Biochemist: Our target is a ClpS core domain-containing protein from an uncultured Caudovirales phage. ClpS proteins are adaptors that deliver substrates to the ClpAP protease.
Target sequence: MPEIETIVEKETETVQNIKEPEKYQVIFVNDNFTPMEFVVEALMAIFHHTKAAAEKIMIDIHEKGKGTAGVFFYEIAEQKALETTHLARSKGHPLNVEIETV
The starting binder is a 94-residue, three-helix minibinder.
Starting binder sequence: SLEEKKEEILEELRRAKSKAFDRIDAYYEERLEEGEDEEELEKRVRKKLAKLMIVYLYIKRKMRESEDIEEIRELFREAVDMFEKILEKLREEQ

In silico complex, binder last:
Amino acid sequence: MPEIETIVEKETETVQNIKEPEKYQVIFVNDNFTPMEFVVEALMAIFHHTKAAAEKIMIDIHEKGKGTAGVFFYEIAEQKALETTHLARSKGHPLNVEIETV
Amino acid sequence: SLEEKKEEILEELRRAKSKAFDRIDAYYEERLEEGEDEEELEKRVRKKLAKLMIVYLYIKRKMRESEDIEEIRELFREAVDMFEKILEKLREEQ
């Protein structure tokens, strides 16, 4: 609908970023219940890591208690954290996913 | 039922937004690896992310307000088309 394009253009002009907000990291927090295989699956499917990279990140999370799944602009980081949490809960896993400024 | 089909299309819309965000992120990383100025690239990308989010939220609201499944399907097609136009414009800008 032509109205949608007009509304989007007007609202986009209103919300332009004046400040350069920082990038955000998405952090997986280790727990004793979420399977390591799920963590690798999520890192590959949602964060698009290779299997080798995902396994390395999974090991870091396990050994250090938490680890960074990726770094993104705010909107993308927020969505990936939500997707990961939703996927984890749909499979009964308590994985905590946080975002914070880099 | 209408509500079940409506929720299914709303989920498809969310997935389409997610895929568009992934494509914007891939574009950003590719251009950064090619040596483009990070500040200029970041400004272009942020504008497109904002526009894409506005389209998503507007269409999502219109879908929730509608009780006509064919209207909801048309809204979905319009959203996908607008997502693609945003991505096309991003790739054309320098």
């Amino acid at each position: 609908m032509p109205e949608i394009e007009t509304i989007v253009e007007k609202e986009t002009e209103t919300v332009q970023n004046i400040k350069e907000p920082e990038k955000y990291q998405v952090i997986f927090v280790n727990d004793n219940f979420t399977p390591m295989e799920f963590v690798v699956e999520a890192l590959m499917a949602i964060f698009h890591h290779t299997k080798a990279a995902a396994e390395k990140i999974m090991i870091d999370i396990h050994e250090k208690g938490k680890g960074t799944a990726g770094v993104f602009f705010y909107e993308i980081a927020e969505q990936k954290a939500l997707e990961t949490t939703h996927l984890a809960r749909s499979k009964g896993h308590p994985l905590n996913v946080e975002i914070e400024t880099v | 039922s209408l509500e079940e089909k409506k929720e299914e299309i709303l989920e498809e819309l969310r997935r389409a937004k997610s895929k568009a965000f992934d494509r914007i992120d891939a574009y950003y990383e590719e251009r950064l690896e090619e040596g483009e100025d990070e500040e200029e690239l970041e400004k272009r990308v942020r504008k497109k992310l904002a526009k894409l989010m506005i389209v998503y939220l507007y269409i999502k609201r219109k879908m929730r307000e509608s009780e006509d499944i064919e209207e909801i399907r048309e809204l979905f097609r319009e959203a996908v088309d607008m997502f693609e136009k945003i991505l096309e414009k991003l790739r054309e800008e320098q």
What part of the target does it cover?

Structural biologist: In the model, the binder's helices 1 and 2 do most of the work. They face a target helix running through E75, I76, Q79 and E83, the neighbouring F72 and F73, and an N-terminal stretch with I4 and V8. It is a mixed surface: greasy patches ringed by many glutamates, with a few positive residues such as K23 and K80. Structures and outcomes alike are computed here: "better" and "worse" reflect predicted interface scores, and nobody has measured an affinity.

Biochemist: Start with V55W + M82F. V55 is on the binder's helix 2 and M82 on helix 3, both near the target's N-terminal stretch.

Structural biologist: The pair is predicted to be tolerated, level with the starting design, which stays the current lead. V55 packs against the target's V8, and W55 extends that to I4 and E5. M82 touches the same three residues, but F82 makes no steady contact. One gain and one loss may simply offset each other.

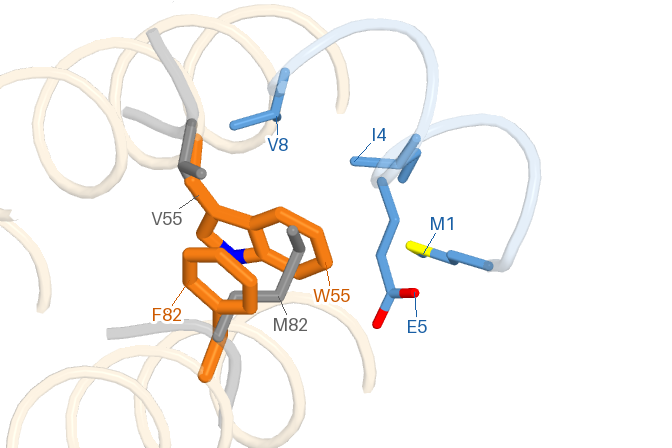
Close-up of V55W and M82F, with the old side chains in gray, the new ones in orange and the target's M1, I4, E5 and V8 in blue. Here and below, any dashes link polar atoms that lie close in one sampled model; some don't hold up in repeat predictions, and the text doesn't count them.

Biochemist: Next is F21A + V55I. F21 sits midway along helix 1.

Structural biologist: This variant ranks far worse, and the lead is unchanged. F21 packs on the target's E75, I76 and Q79, while V55 touches V8. The model no longer places the variant reliably, so there are no new contacts to read. Alanine's much smaller side chain probably leaves F21's patch poorly covered, but the pair doesn't separate the two swaps.

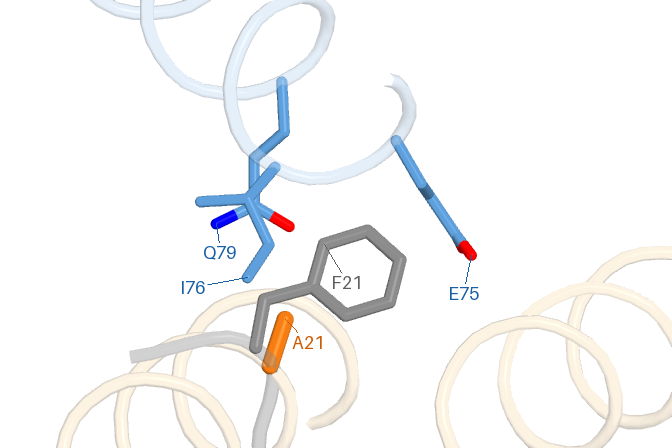
Close-up of F21A, showing the old and new side chains with the target's E75, I76 and Q79.

Biochemist: What about V55F + Y58T, two swaps on helix 2?

Structural biologist: No real change is expected in binding, so the lead stays put. F55 keeps V8 and adds the target's I4. Y58 packs on I4 and I7, whereas T58 makes only glancing contact there. The larger side chain at 55 may make up for the smaller one at 58.

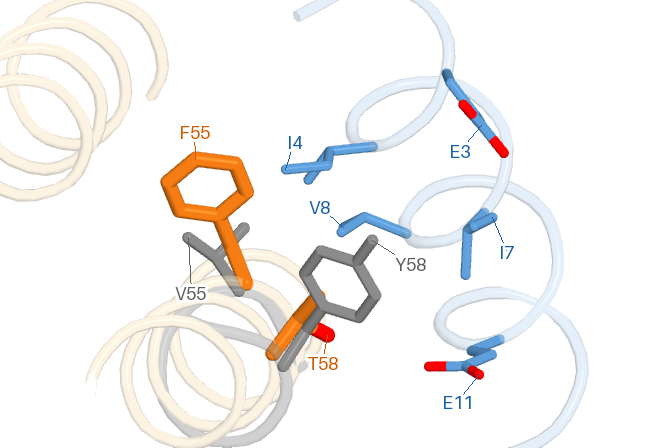
Close-up of Y58T and V55F, with the target's E3, I4, I7, V8 and E11.

Biochemist: Now a single swap, E42L, near the start of helix 2. E42 packs on the target's F73 but also lies close to E20, another negative charge.

Structural biologist: E42L is predicted to be strongly damaging, and the lead holds. You might expect leucine to suit F73 and relieve the repulsion, yet the model loses a dependable pose. The likeliest reading is that the negative charge at 42 matters more than extra grease.

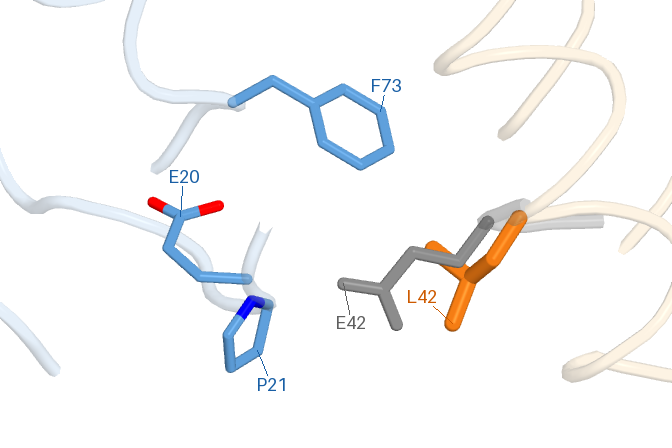
Close-up of E42L, with the target's E20, P21 and F73.

Biochemist: Then R14F, toward the beginning of helix 1, where R14 forms a salt bridge with the target's E83.

Structural biologist: It outperforms the lead in silico by a wide margin and becomes the current lead. The salt bridge goes, and F14 instead packs on the target's Q79, L82, E83 and H86. A neighbouring hydrogen bond from the binder's S18 to Q79 is also lost. Since this is a lone swap, the gain belongs to it, plausibly because a large aromatic ring covers L82 and its surroundings better than a charged chain does.

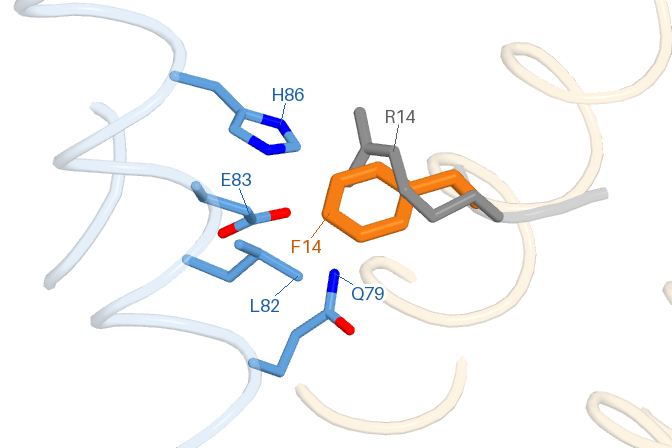
Close-up of R14F, with the target's Q79, L82, E83 and H86.

Biochemist: On that new lead, try E42D, which keeps the charge but shortens the side chain.

Structural biologist: It is predicted to be tolerated, neither gaining nor losing rank, so R14F alone remains the lead. D42 still packs on F73 and picks up a salt bridge with the target's K23. That bridge brings no visible benefit, but keeping the acid seems to keep the position working.

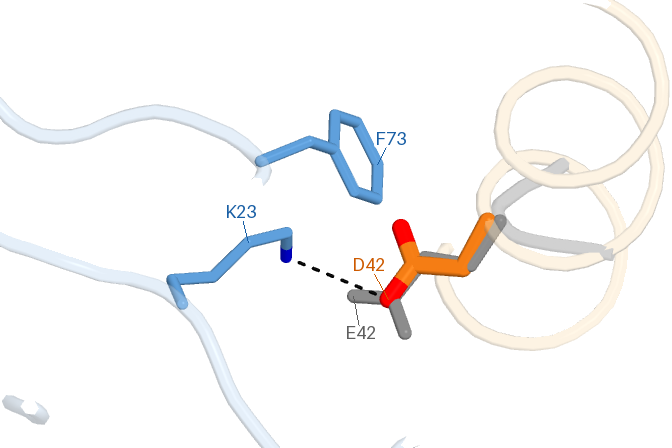
Close-up of E42D, with the target's K23 and F73.

Biochemist: A triple next: E11F + D25Q on helix 1, and A50D on helix 2.

Structural biologist: The triple ranks better, and all three swaps are carried forward. E11 has no steady contact, while F11 packs on the target's H86. Q25 keeps D25's contact with F72 but gives up I76. D50 still touches V15, though it now sits near the like-charged E75. Elsewhere, the binder's E38 pairs with K23 and R46 with E75. The new aromatic contact is a plausible contributor, but the trio can't assign credit.

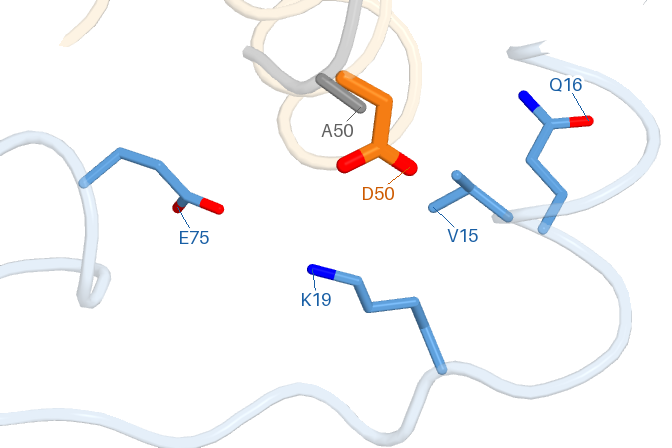
Close-up of A50D, with the target's V15, Q16, K19 and E75.

Biochemist: K17M, also on helix 1?

Structural biologist: K17M is expected to hurt, so the lead stays. K17 hydrogen-bonds to the target's Q79, and M17 only grazes that residue. S18 picks up a hydrogen bond to Q79, evidently without making up the difference. Methionine's side chain can't hydrogen-bond as lysine's does, which likely explains the drop.

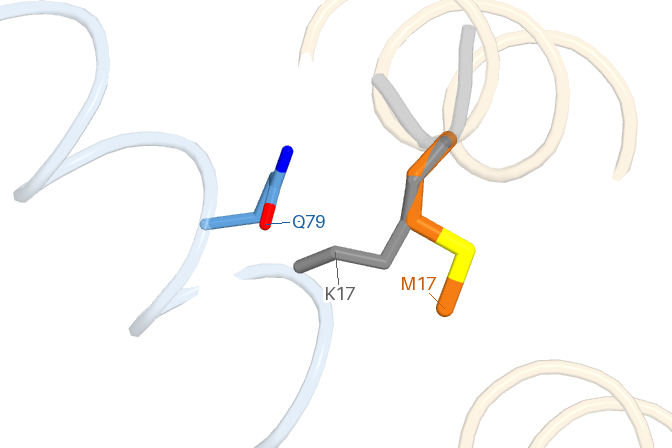
Close-up of K17M, with the target's Q79.

Biochemist: Now S18G + E42D, so the aspartate returns alongside a glycine on helix 1.

Structural biologist: Together they are predicted to be advantageous, and both join the current lead. S18 packs on the target's Q79 and hydrogen-bonds to E83; G18, with no side chain to speak of, has only slight contact with either. D42 makes the same contacts as E42 in this background: a salt bridge with K23 and packing on F73. The contacts therefore don't explain the gain, and the pair leaves its source open.

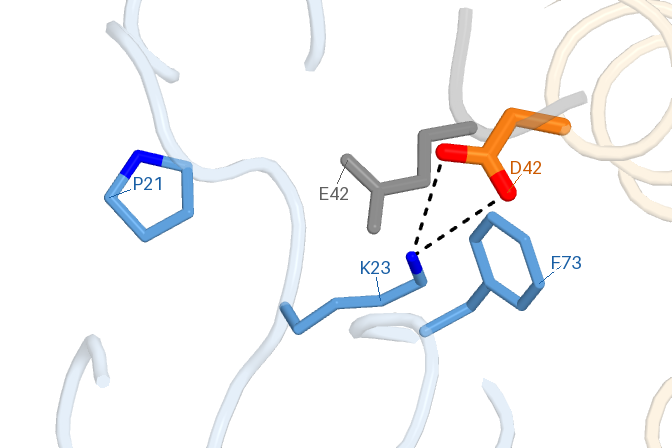
Close-up of E42D, with the target's P21, K23 and F73.

Biochemist: F14N + F21K replaces two helix 1 phenylalanines with polar residues.

Structural biologist: It underperforms badly in silico, and the lead is untouched. F14 packs on the target's Q79, L82 and E83, and F21 on E75, I76 and Q79. With both rings gone, the model finds no dependable arrangement. Polar side chains are probably poor substitutes on these patches, though the pair can't say which loss costs more.

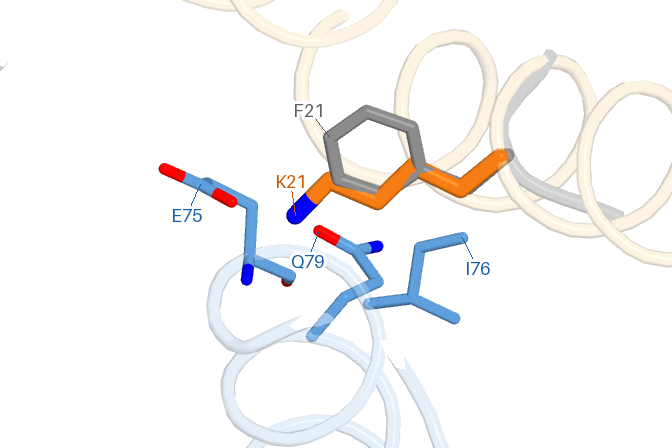
Close-up of F21K, with the variant laid onto the earlier design's pose and the target's E75, I76 and Q79 drawn.

Biochemist: K17Y + V45Y puts a tyrosine on each of the first two helices.

Structural biologist: This one is expected to be a much weaker binder, so nothing is carried forward. K17 hydrogen-bonds to the target's Q79, and V45 packs on F73. The variant has no trustworthy pose, so its contacts can't be compared. Tyrosine is far bulkier than valine, and crowding at 45 is possible, but the two effects can't be pulled apart.

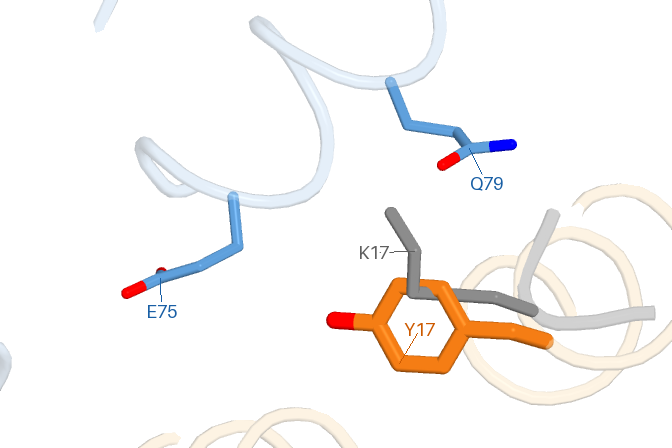
Close-up of K17Y, with the variant laid onto the earlier design's pose and the target's E75 and Q79 drawn.

Biochemist: F21N, this time alone?

Structural biologist: F21N ranks worse than the lead, which stays. F21 touches E75, I76 and Q79; N21 keeps only I76. The binder's K51 gains a salt bridge with the target's E5, but R46 loses its own with E75. A small polar side chain seems a weak replacement for the ring here, and no partner swap clouds that result.

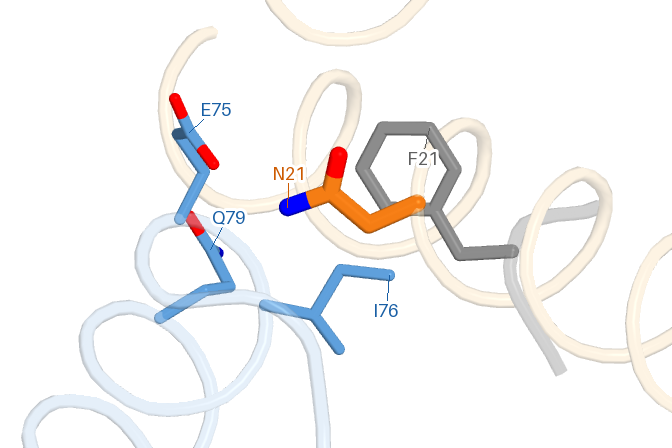
Close-up of F21N, with the target's E75, I76 and Q79.

Biochemist: Then Q25F + M53W + L57W, which adds three aromatics.

Structural biologist: The trio is predicted to be damaging, and the lead holds. F25 actually gains contacts, adding the target's F73 and I76 to F72. W53, however, has only a faint touch on E75 where M53 packs, and position 57 meets nothing before or after. More aromatic surface evidently isn't enough, but the contacts don't show which swap does the harm.

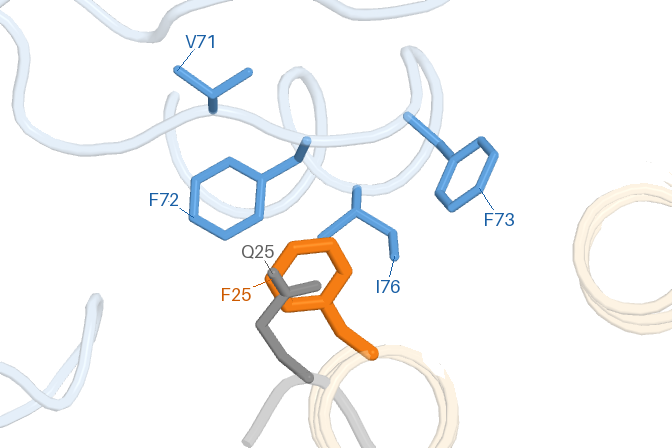
Close-up of Q25F, with the target's V71, F72, F73 and I76.

Biochemist: F14N + Q25L, both on helix 1?

Structural biologist: The pair ranks far worse, leaving the lead as it was. N14 hydrogen-bonds to Q79, and its backbone keeps a bond there too, but the packing on L82 and E83 disappears. L25 still packs on F72, as Q25 does. Losing the ring at 14 is the clearest change, so it is the likelier culprit, though not a proven one.

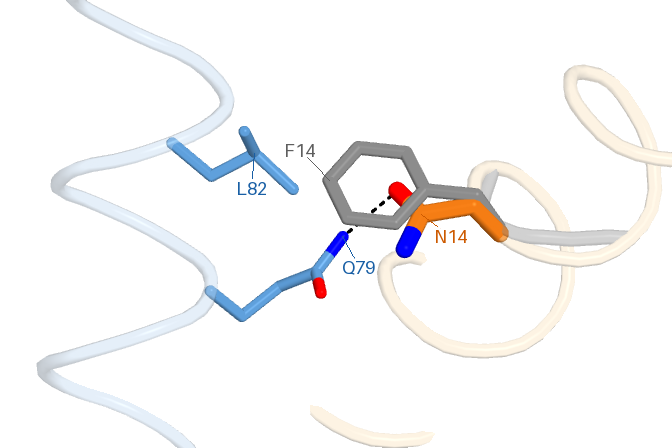
Close-up of F14N, with the old binder laid onto the new pose and the target's Q79 and L82 drawn.

Biochemist: Another helix 1 triple: F11L + K17V + G18D.

Structural biologist: It is expected to bind far more weakly, so the lead remains. F11 packs on the target's H86, K17 hydrogen-bonds to Q79, and G18 lies near E83. No reliable pose survives. D18 would bring a negative charge toward E83, a plausible problem, but any of the three could contribute.

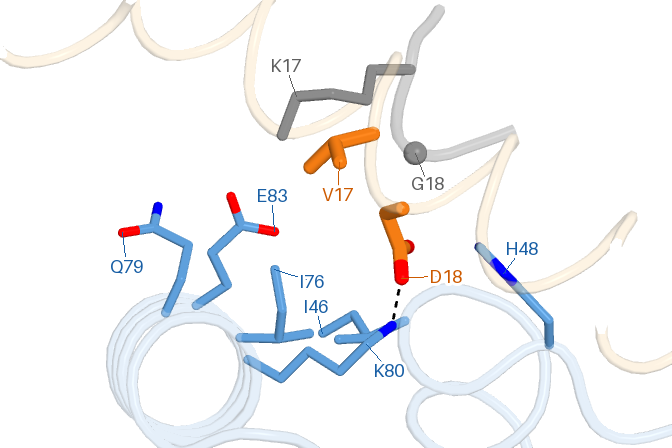
Close-up of G18D and K17V, with the target's I46, H48, I76, Q79, K80 and E83.

Biochemist: And F21W, swapping one aromatic for a larger one?

Structural biologist: F21W ranks far worse, and the lead doesn't move. W21 packs on the same E75, I76 and Q79 as F21, so the contact list doesn't explain the fall. Tryptophan's extra bulk may fit poorly, but that is only an inference.

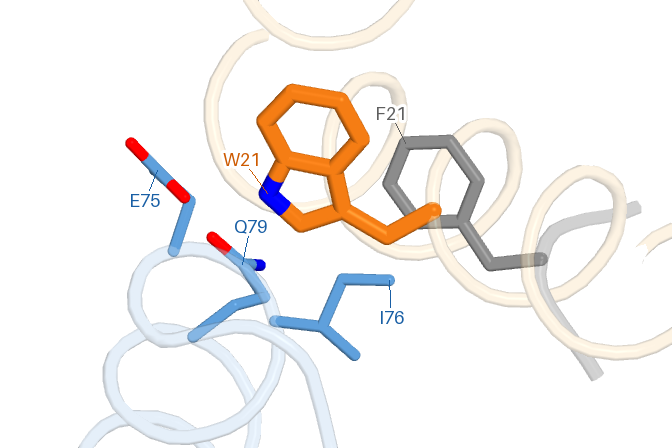
Close-up of F21W, with the target's E75, I76 and Q79.

Biochemist: What of F14Y + D42E + R61I?

Structural biologist: The triple underperforms in silico and isn't adopted. Y14 hydrogen-bonds to the backbone of the target's Q79 and E83, yet loses F14's packing on L82. E42 repeats D42's contacts, and position 61 has no steady contact either way. The added hydroxyl may suit the greasy L82 less well, but the swaps came together, so that remains tentative.

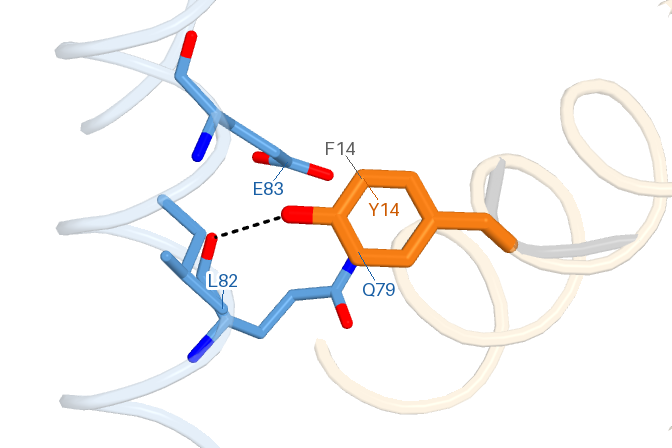
Close-up of F14Y, with the old binder laid onto the new pose and the target's Q79, L82 and E83 drawn.

Biochemist: Q25Y + R46Y + I54L?

Structural biologist: This variant is expected to be a weaker binder, and the lead stands. Y25 keeps F72 and hydrogen-bonds to the backbone of V71. Y46 packs on P21, F73 and E75 and hydrogen-bonds to E75, but R46's salt bridge with E75 is gone. L54 shifts from V8 to the target's E11. Losing a positive charge beside E75 is a reasonable suspect, not an isolated cause.

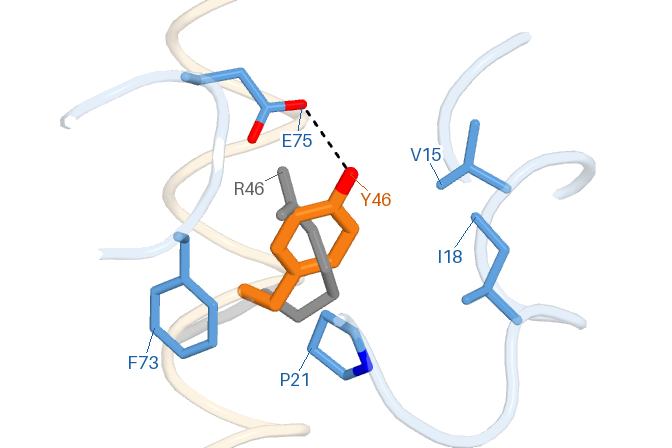
Close-up of R46Y, with the old binder laid onto the new pose and the target's V15, I18, P21, F73 and E75 drawn.

Biochemist: So which design comes out on top?

Structural biologist: The one carrying E11F, R14F, S18G, D25Q, E42D and A50D. It ranks far better than the starting design, and its modelled interface is confident.
Final binder sequence: SLEEKKEEILFELFRAKGKAFDRIQAYYEERLEEGEDEEELDKRVRKKLDKLMIVYLYIKRKMRESEDIEEIRELFREAVDMFEKILEKLREEQ

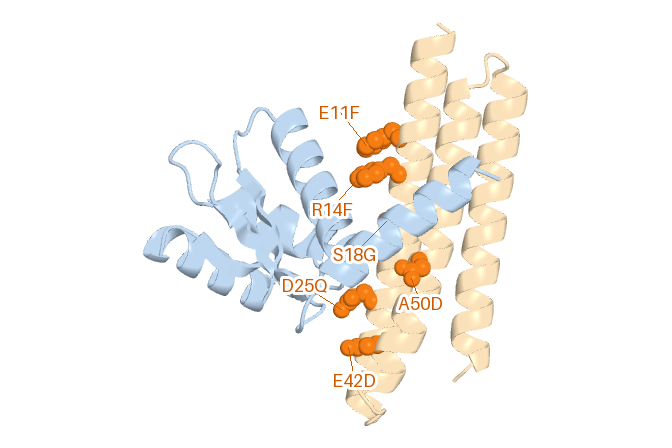
The whole final complex, with the target in pale blue, the binder in pale orange and the side chains that differ from the start as orange spheres.

Biochemist: What, then, does this target want from a binder?

Structural biologist: The predictions favor phenylalanine at binder positions 14 and 21, against the target helix from E75 to E83. At 14, the gain over arginine is isolated; asparagine and tyrosine fare worse, though only in combinations. At 21, asparagine and tryptophan each lose alone, so both the ring and its size seem to matter. F11, reaching H86, belongs to a winning trio, so its own share is unknown.

Biochemist: And the polar positions?

Structural biologist: Keep lysine at 17, where it can hydrogen-bond to Q79; methionine alone is predicted to hurt. Keep an acid at 42, near K23 and F73: leucine costs dearly, while aspartate and glutamate look similar. An arginine at 46 can pair with E75, although its replacement was tested only in company. Glycine at 18 and glutamine at 25 sit in the best design, but neither has been tested alone.

Biochemist: What should a designer avoid?

Structural biologist: Avoid trading the rings at 14 and 21 for small or polar side chains, and don't assume a bigger aromatic or a longer contact list means a stronger predicted binder. Be wary of new negative charge near the target's glutamates, though D50 sits close to E75 in the best design, so that isn't a strict rule. Positions 55, 58 and 82, by the N-terminal stretch, look more forgiving in the pairs tried. All of this is what the predictions favor; whether any of these designs really binds is still unknown.